# Antibody contacts on a bacterial peptidylprolyl isomerase

The starting design was an antibody Fv set against a bacterial peptidylprolyl isomerase. All structures and binding changes here were computed, not measured.

Target: DAEKAPLTTENFVQYVKDGHYNGTVFHRVIKGFMIQGGGFEAGMSQKKTRATIQNEADNGLKNKKYSIAMARAMEPHSASAQLFINSSGNDFLNHSGKNVQGWGYAVF

Starting design: VH: EVQLVQSGPEVKKPGASIKVSCRASGYTFNNYEITWVRQAPGQGLEWMGWIRPYNGNTNSAQKFQGRVTMTTDTSTSTAYMEVRSLRSDDTAVYYCAREELAPFTDYYEDYWGQGTLVTVSS VL: DIVMTQSPLSLPVTLGQPASISCRSSRGLQEGDTLVELNWFQQRPGQSPRRLIHNAAFRDSGVPDRFSGSGSRTDFTLKISRVEAEDVGVYYCMQNLDDPYTFGQGTKVEIK

Predicted complex (target, then binder):
């Protein structure tokens, strides 16, 4: 959703154009919750990334079943290439406040 | 300072029930799954199941279904595991552990409670 | 259930020397385009377990680099490049591909 998550969408599209996701695997699968990928190739090689982006989770988009969102480190503004697909509705991942605990995960 | 502090040891008779508590602190309770593992004396580890605090969903090994109930109280950041109809072969140390659930990119670490010895003897 | 078989079950080692622990599963531990679902745990005497390795080869945070994991499909190895006194304990492999998750029997590492 480029209107509500323009930085996240632009970042994702650039990684796609760069072929970044080619050969990557879903390196973290949690049944009934989500699948996470975009960081590692088969054989467990981590791919290089560009600079991190601002977390746009405060845009009103929700972590509904089958939505795609950015994975990140604990610091809220740390996403780069890794993403996850929600296997269920995961409301606890939604933005609830501008702080470390509540910033949430940006759907796009 | 992540901590999982479990309730103290207990001695039970066959046929009784036990409810082990696991109080969590130092982290966002909903971001992590709680797993229960037991270890009979002198034996290896046995997975019992997990519970996800954010929605209350559970999954347990079939051998425990019908006698084990896992719950959480998010207001106190506490997980509970109850075993009903205890038998002598349920004598074990029962551990809770947290498993990363949130989609972090660079941090993988488990934390375990100190264990709760439950002795079932007649 | 997926059976996990460790060898040896007892491993006396000399301080400063390498150690190697084998784990074999009764079926392959990878599905589709995912990583292998095999983990290694350490339990020091009188302590709770701790995960050392996830997905066969990735060290958990804070785990010393003398620990390494390898393997694929059904055959996996945990290596300690230079054993230290604090490495005494029981090591378990564990699969988390299929319910119920299962552990190997454990390998007791002790200093000879």

Numbering is sequential along each chain, and residues without a heavy-chain or light-chain label belong to the target.

Heavy-chain CDR3 lay centrally, hydrogen bonding through its backbone to Arg28, Gln36 and Arg72. The other heavy-chain loops reached Lys31, Phe92 and Gln101, while the light chain covered His27, Phe40 and Met44.

## The edge around His27 and Lys31

The first mutant carried light-chain p.Leu35Tyr, which was predicted to leave binding about the same. Leucine had packed against Val25, His27 and Met44, whereas the larger tyrosine met Val29. Heavy-chain Leu101 also gained Phe92, so gains and losses may have balanced. Leucine stayed.

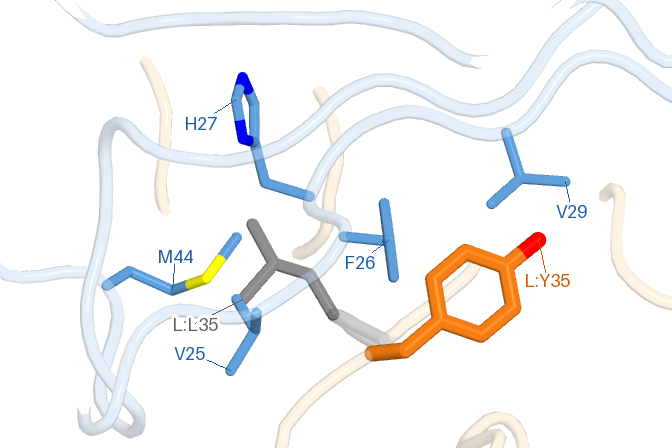
Light-chain p.Leu35Tyr near Val25, His27, Val29 and Met44, with the old side chain gray, the new one orange and target residues blue. Only one of the repeated predictions is pictured each time, with dashes for its possible hydrogen bonds; a bond that most other predictions lack is treated as absent in the text.

With heavy-chain p.Arg52Thr, predicted affinity fell sharply. This CDR2 arginine had hydrogen bonded to the Lys31 backbone, probably beyond threonine's reach. The mutant could not be placed reliably on the target, so the cause remained uncertain.

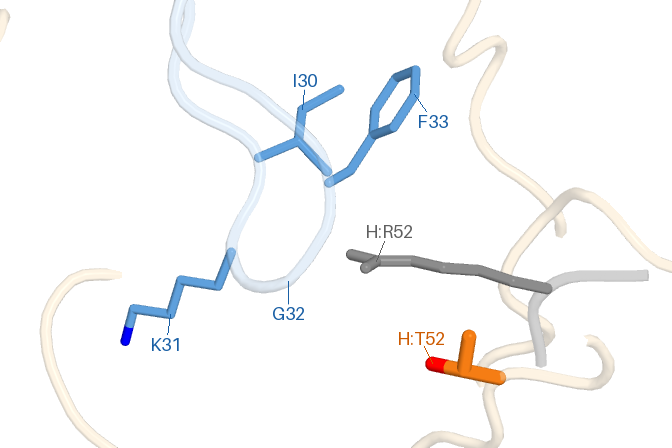
Heavy-chain p.Arg52Thr beside Ile30, Lys31 and Phe33.

With heavy-chain p.Arg52Gln/p.Ala102Pro, the modelled grip was far weaker. Again no dependable complex emerged. Glutamine is shorter than arginine and uncharged, while proline could restrict the CDR3 backbone where alanine had bonded to Arg28. Either edit could have been responsible.

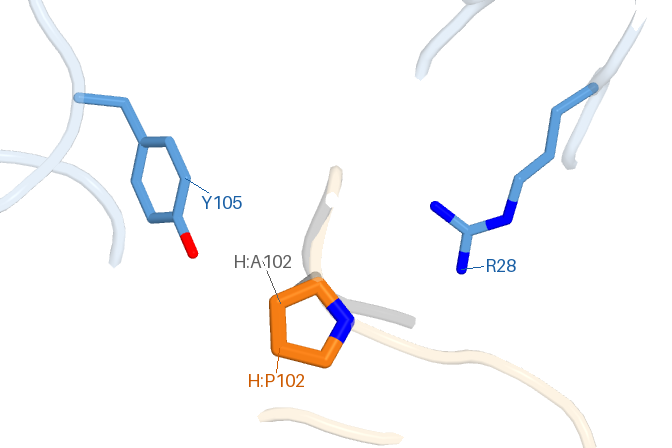
Heavy-chain p.Ala102Pro with Arg28 and Tyr105.

## The surface around Phe92 and Gln101

The binder with heavy-chain p.Tyr54Phe roughly matched the starting design in predicted binding. Removing the hydroxyl cost a hydrogen bond to Asn90, but the ring still rested on Phe33 and Phe92, suggesting that the bond added little. The edit was not kept.

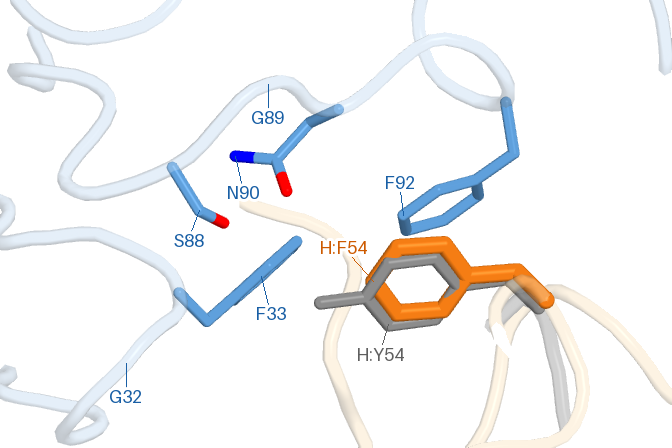
Heavy-chain p.Tyr54Phe near Phe33, Asn90 and Phe92.

For predicted binding, heavy-chain p.Thr28Val was beneficial. In CDR1, threonine had hydrogen bonded to Gln101, and the similarly sized valine packed against it instead. Heavy-chain Asp106 also gained contact with Ala73. An exposed hydrogen bond competes with water, so burying a nonpolar group may have been worth more. This mutant became the best design so far.

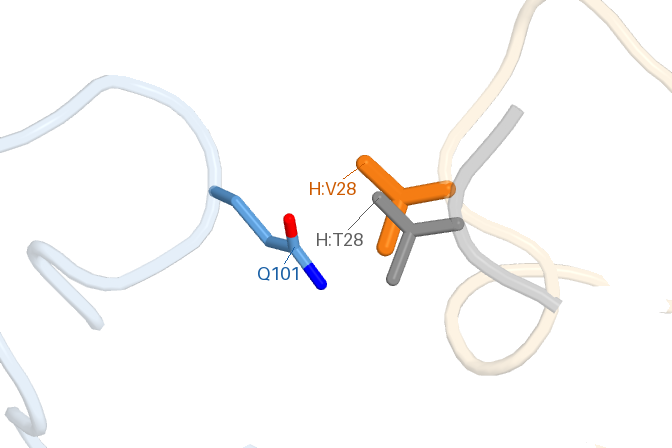
Heavy-chain p.Thr28Val beside Gln101.

Next came heavy-chain p.Tyr54Trp with light-chain p.Leu97Gly, a pair predicted to worsen binding greatly. The tyrosine had packed on Phe92, and the leucine's backbone had bonded to Lys31. Tryptophan might have crowded its site, or glycine loosened light-chain CDR3, but the mutant's placement was too uncertain to tell.

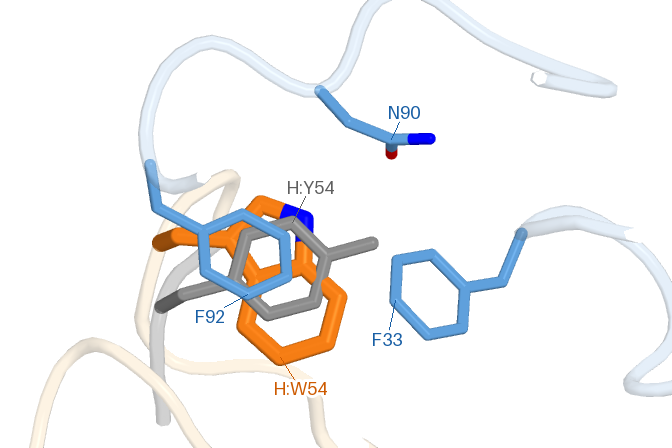
Heavy-chain p.Tyr54Trp with Phe33, Asn90 and Phe92.

## Heavy-chain CDR3 and the neighbouring loops

With heavy-chain p.Thr105Gly, expected affinity dropped steeply. Threonine had packed against Ala71, Arg72 and Gln82 and hydrogen bonded to the Ala73 backbone. Glycine kept only the backbone pairing with Arg72. Heavy-chain Asp106 shifted from Ala73 to Gln46, and light-chain contacts with Phe26 and Met44 disappeared. The small polar side chain apparently both filled its niche and steadied the loop.

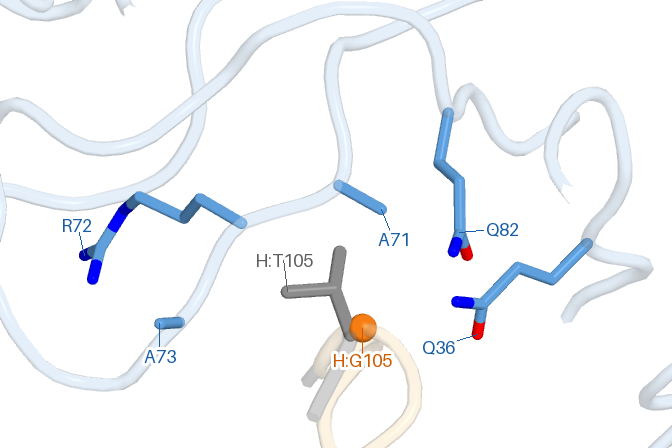
Heavy-chain p.Thr105Gly among Ala71, Arg72, Ala73 and Gln82.

With heavy-chain p.Tyr54Phe and light-chain p.Asn55Ser, the binder was predicted to hold the target much less well. Phenylalanine kept the Phe92 contact, while serine lost asparagine's marginal contact with His27 and Met44. The earlier tolerance of phenylalanine cast suspicion on serine, but serine was never tested alone, and these small contact changes did not explain the drop.

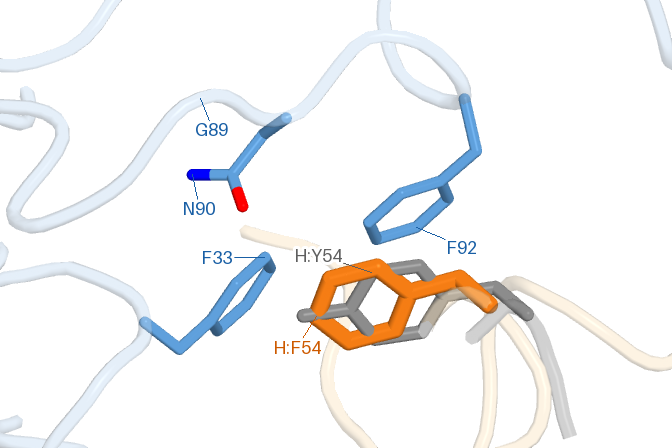
Heavy-chain p.Tyr54Phe near Phe33, Asn90 and Phe92.

The binder with heavy-chain p.Arg52Asn/p.Pro103Met fell far short of the best design so far in predicted binding. Arginine had bonded to Lys31, while proline had sat among Met34, Phe84, Leu93 and Tyr105. Asparagine offers less reach and methionine less rigidity, but no trustworthy complex emerged, and the effects could not be separated.

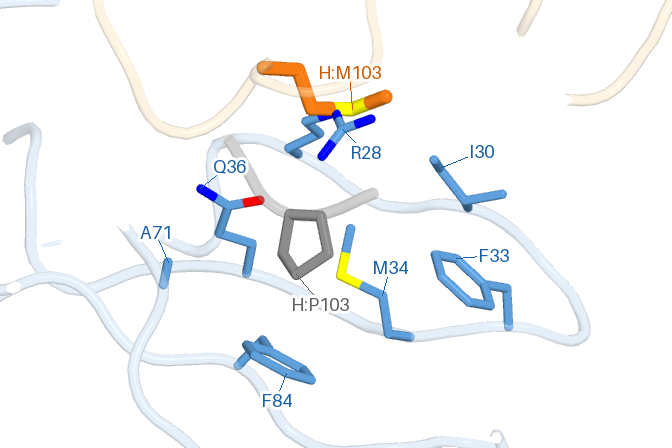
Heavy-chain p.Pro103Met near Phe33, Met34 and Phe84, with the mutant laid onto the earlier design's pose.

## The flanks at Phe92 and Phe40

For modelled binding, heavy-chain p.Asn31Tyr/p.Tyr107Trp was favorable. Asparagine had only grazed Phe92, whereas the new tyrosine packed against Phe92, Leu93 and Tyr105. At position 107, tryptophan reached Phe40 where tyrosine had made no lasting contact. Both larger rings plausibly buried more nonpolar surface. Heavy-chain Val28, Tyr32 and Ala102 gained Val100, Met74 and Tyr105, respectively, although some contacts vanished, including the bond from heavy-chain Arg52 to Lys31. Both edits were carried forward.

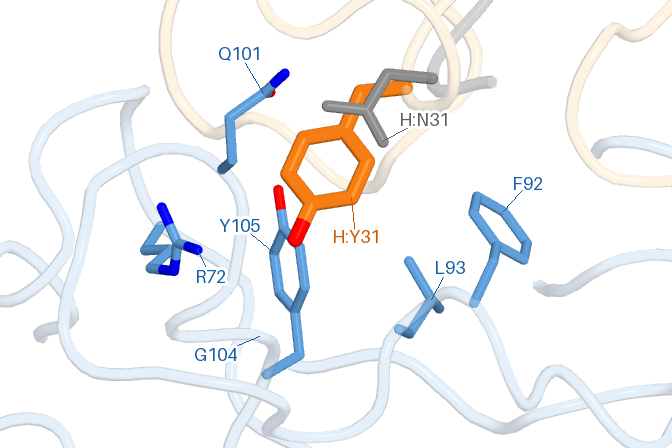
Heavy-chain p.Asn31Tyr beside Phe92, Leu93 and Tyr105.

Then came light-chain p.Leu35Met/p.Asp98Glu, which was predicted to improve binding. Methionine retained leucine's contacts with His27 and Met44, reached Phe40 as light-chain Phe58 lost it, and paired its backbone with that of His27. Its flexible chain may have suited a surface where tyrosine brought no gain. Neither acidic residue at position 98 engaged the target steadily, though an indirect contribution remained possible. This pair joined the best design so far.

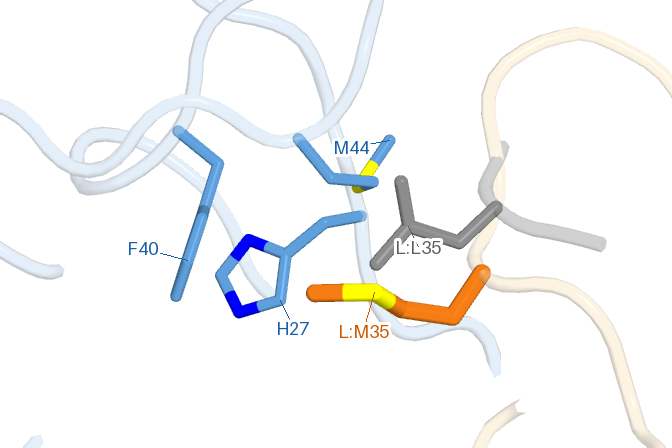
Light-chain p.Leu35Met with His27, Phe40 and Met44.

With heavy-chain p.Tyr31Asn, computed affinity fell a long way. This reversion kept the Phe92 contact but lost Tyr105. Neighbouring packing on Val100 and Met74 went too, as did the backbone bond from heavy-chain Leu101 to Arg28. Hydrogen bonds gained to Lys31 and Phe26 did not compensate. As a single edit, it showed that the tyrosine mattered in this design, probably by also positioning the surrounding loops.

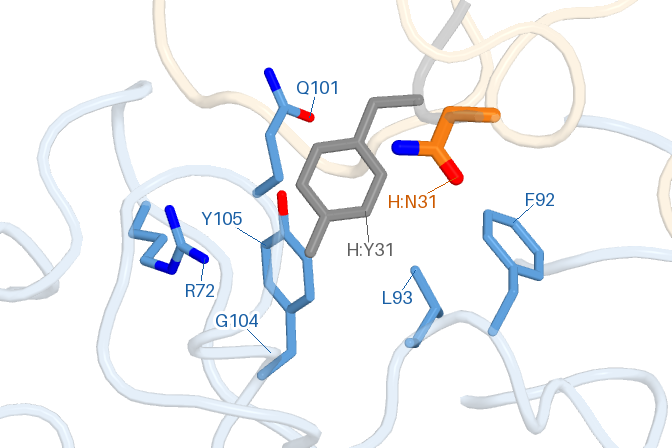
Heavy-chain p.Tyr31Asn beside Phe92, Leu93 and Tyr105.

## The pocket around Phe84

With heavy-chain p.Pro103Ile, the predicted grip was much poorer. Isoleucine kept most of proline's contacts, exchanging Leu93 for Gln36 and Ala71. Elsewhere, however, packing on Val100 and Met74 and the bond from heavy-chain Leu101 to Arg28 were lost. Hydrophobic bulk seemed insufficient without proline's loop-shaping ring, a fitting preference for an enzyme that acts on proline.

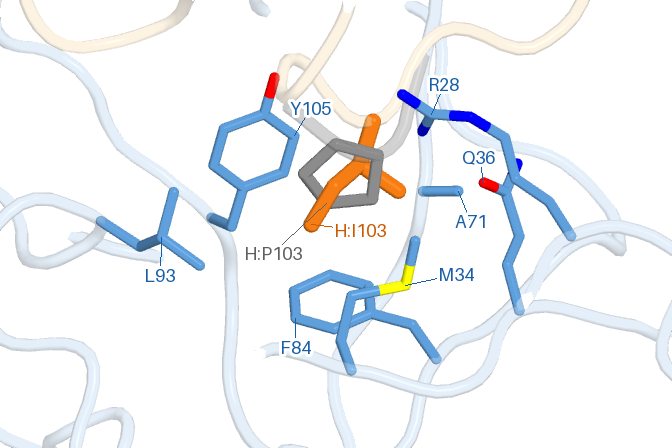
Heavy-chain p.Pro103Ile among Met34, Phe84, Leu93 and Tyr105.

The binder with heavy-chain p.Glu100Arg/p.Pro103Leu was predicted to underperform the best design so far by a wide margin. Arginine kept glutamate's backbone bond to Arg28 and packed against it, bringing like charges together. Leucine lost the pocket contacts and only brushed Arg28, Arg72 and Tyr105, while heavy-chain Tyr32 and Tyr108 released Met74. Repulsion and poor pocket fit could both have contributed.

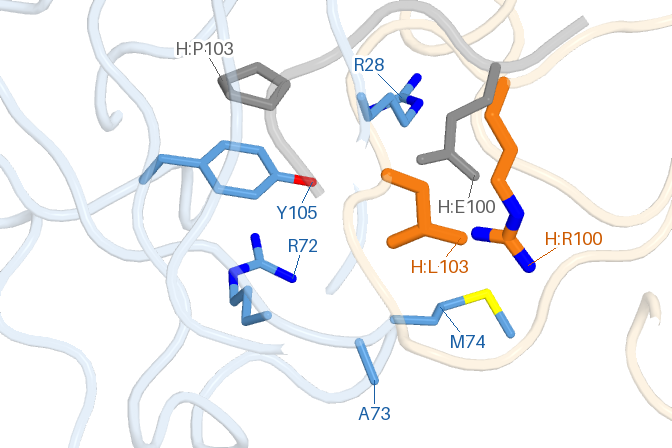
Heavy-chain p.Glu100Arg/p.Pro103Leu near Arg28, Arg72, Met74 and Tyr105, with the old binder laid onto the new pose.

## The complete interface

The best design overall combined heavy-chain p.Thr28Val/p.Asn31Tyr/p.Tyr107Trp with light-chain p.Leu35Met/p.Asp98Glu. It was predicted to bind far better than the starting design, with a confidently modelled interface.

Final design: VH: EVQLVQSGPEVKKPGASIKVSCRASGYVFNYYEITWVRQAPGQGLEWMGWIRPYNGNTNSAQKFQGRVTMTTDTSTSTAYMEVRSLRSDDTAVYYCAREELAPFTDWYEDYWGQGTLVTVSS VL: DIVMTQSPLSLPVTLGQPASISCRSSRGLQEGDTMVELNWFQQRPGQSPRRLIHNAAFRDSGVPDRFSGSGSRTDFTLKISRVEAEDVGVYYCMQNLEDPYTFGQGTKVEIK

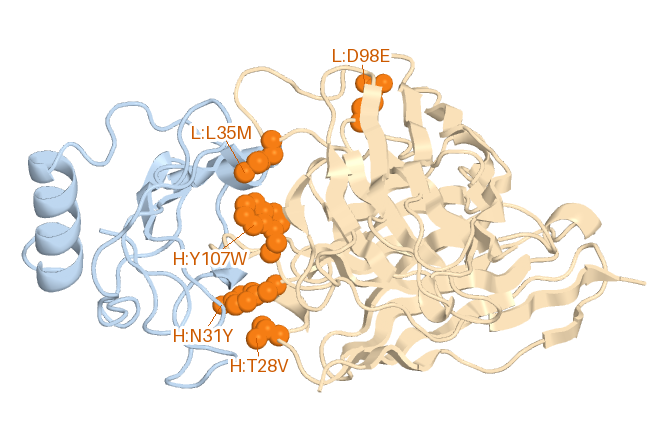
The whole final complex, with the target pale blue, the binder pale orange and side chains that differ from the start as orange spheres.

## What this target wants

The predictions favored a heavy-chain CDR3 with its backbone bonded to Arg28, Gln36 and Arg72, rigid Pro103 in the Phe84 pocket, and small, polar Thr105 beside Ala73 and Gln82. Around that core they favored nonpolar packing: heavy-chain Val28 against Val100 and Gln101, heavy-chain Tyr31 against Phe92 and Tyr105, and tyrosine or phenylalanine at heavy-chain 54. Heavy-chain Trp107 and light-chain Met35 appeared to suit the Phe40 flank, although each arrived with another edit.

The predictions argued against replacing heavy-chain Pro103 or stripping heavy-chain Tyr31 or Thr105 of their bulk. They also favored keeping heavy-chain Arg52, since every mutant lacking it fared poorly, although its Lys31 bond was absent from the final design and its role remained unexplained.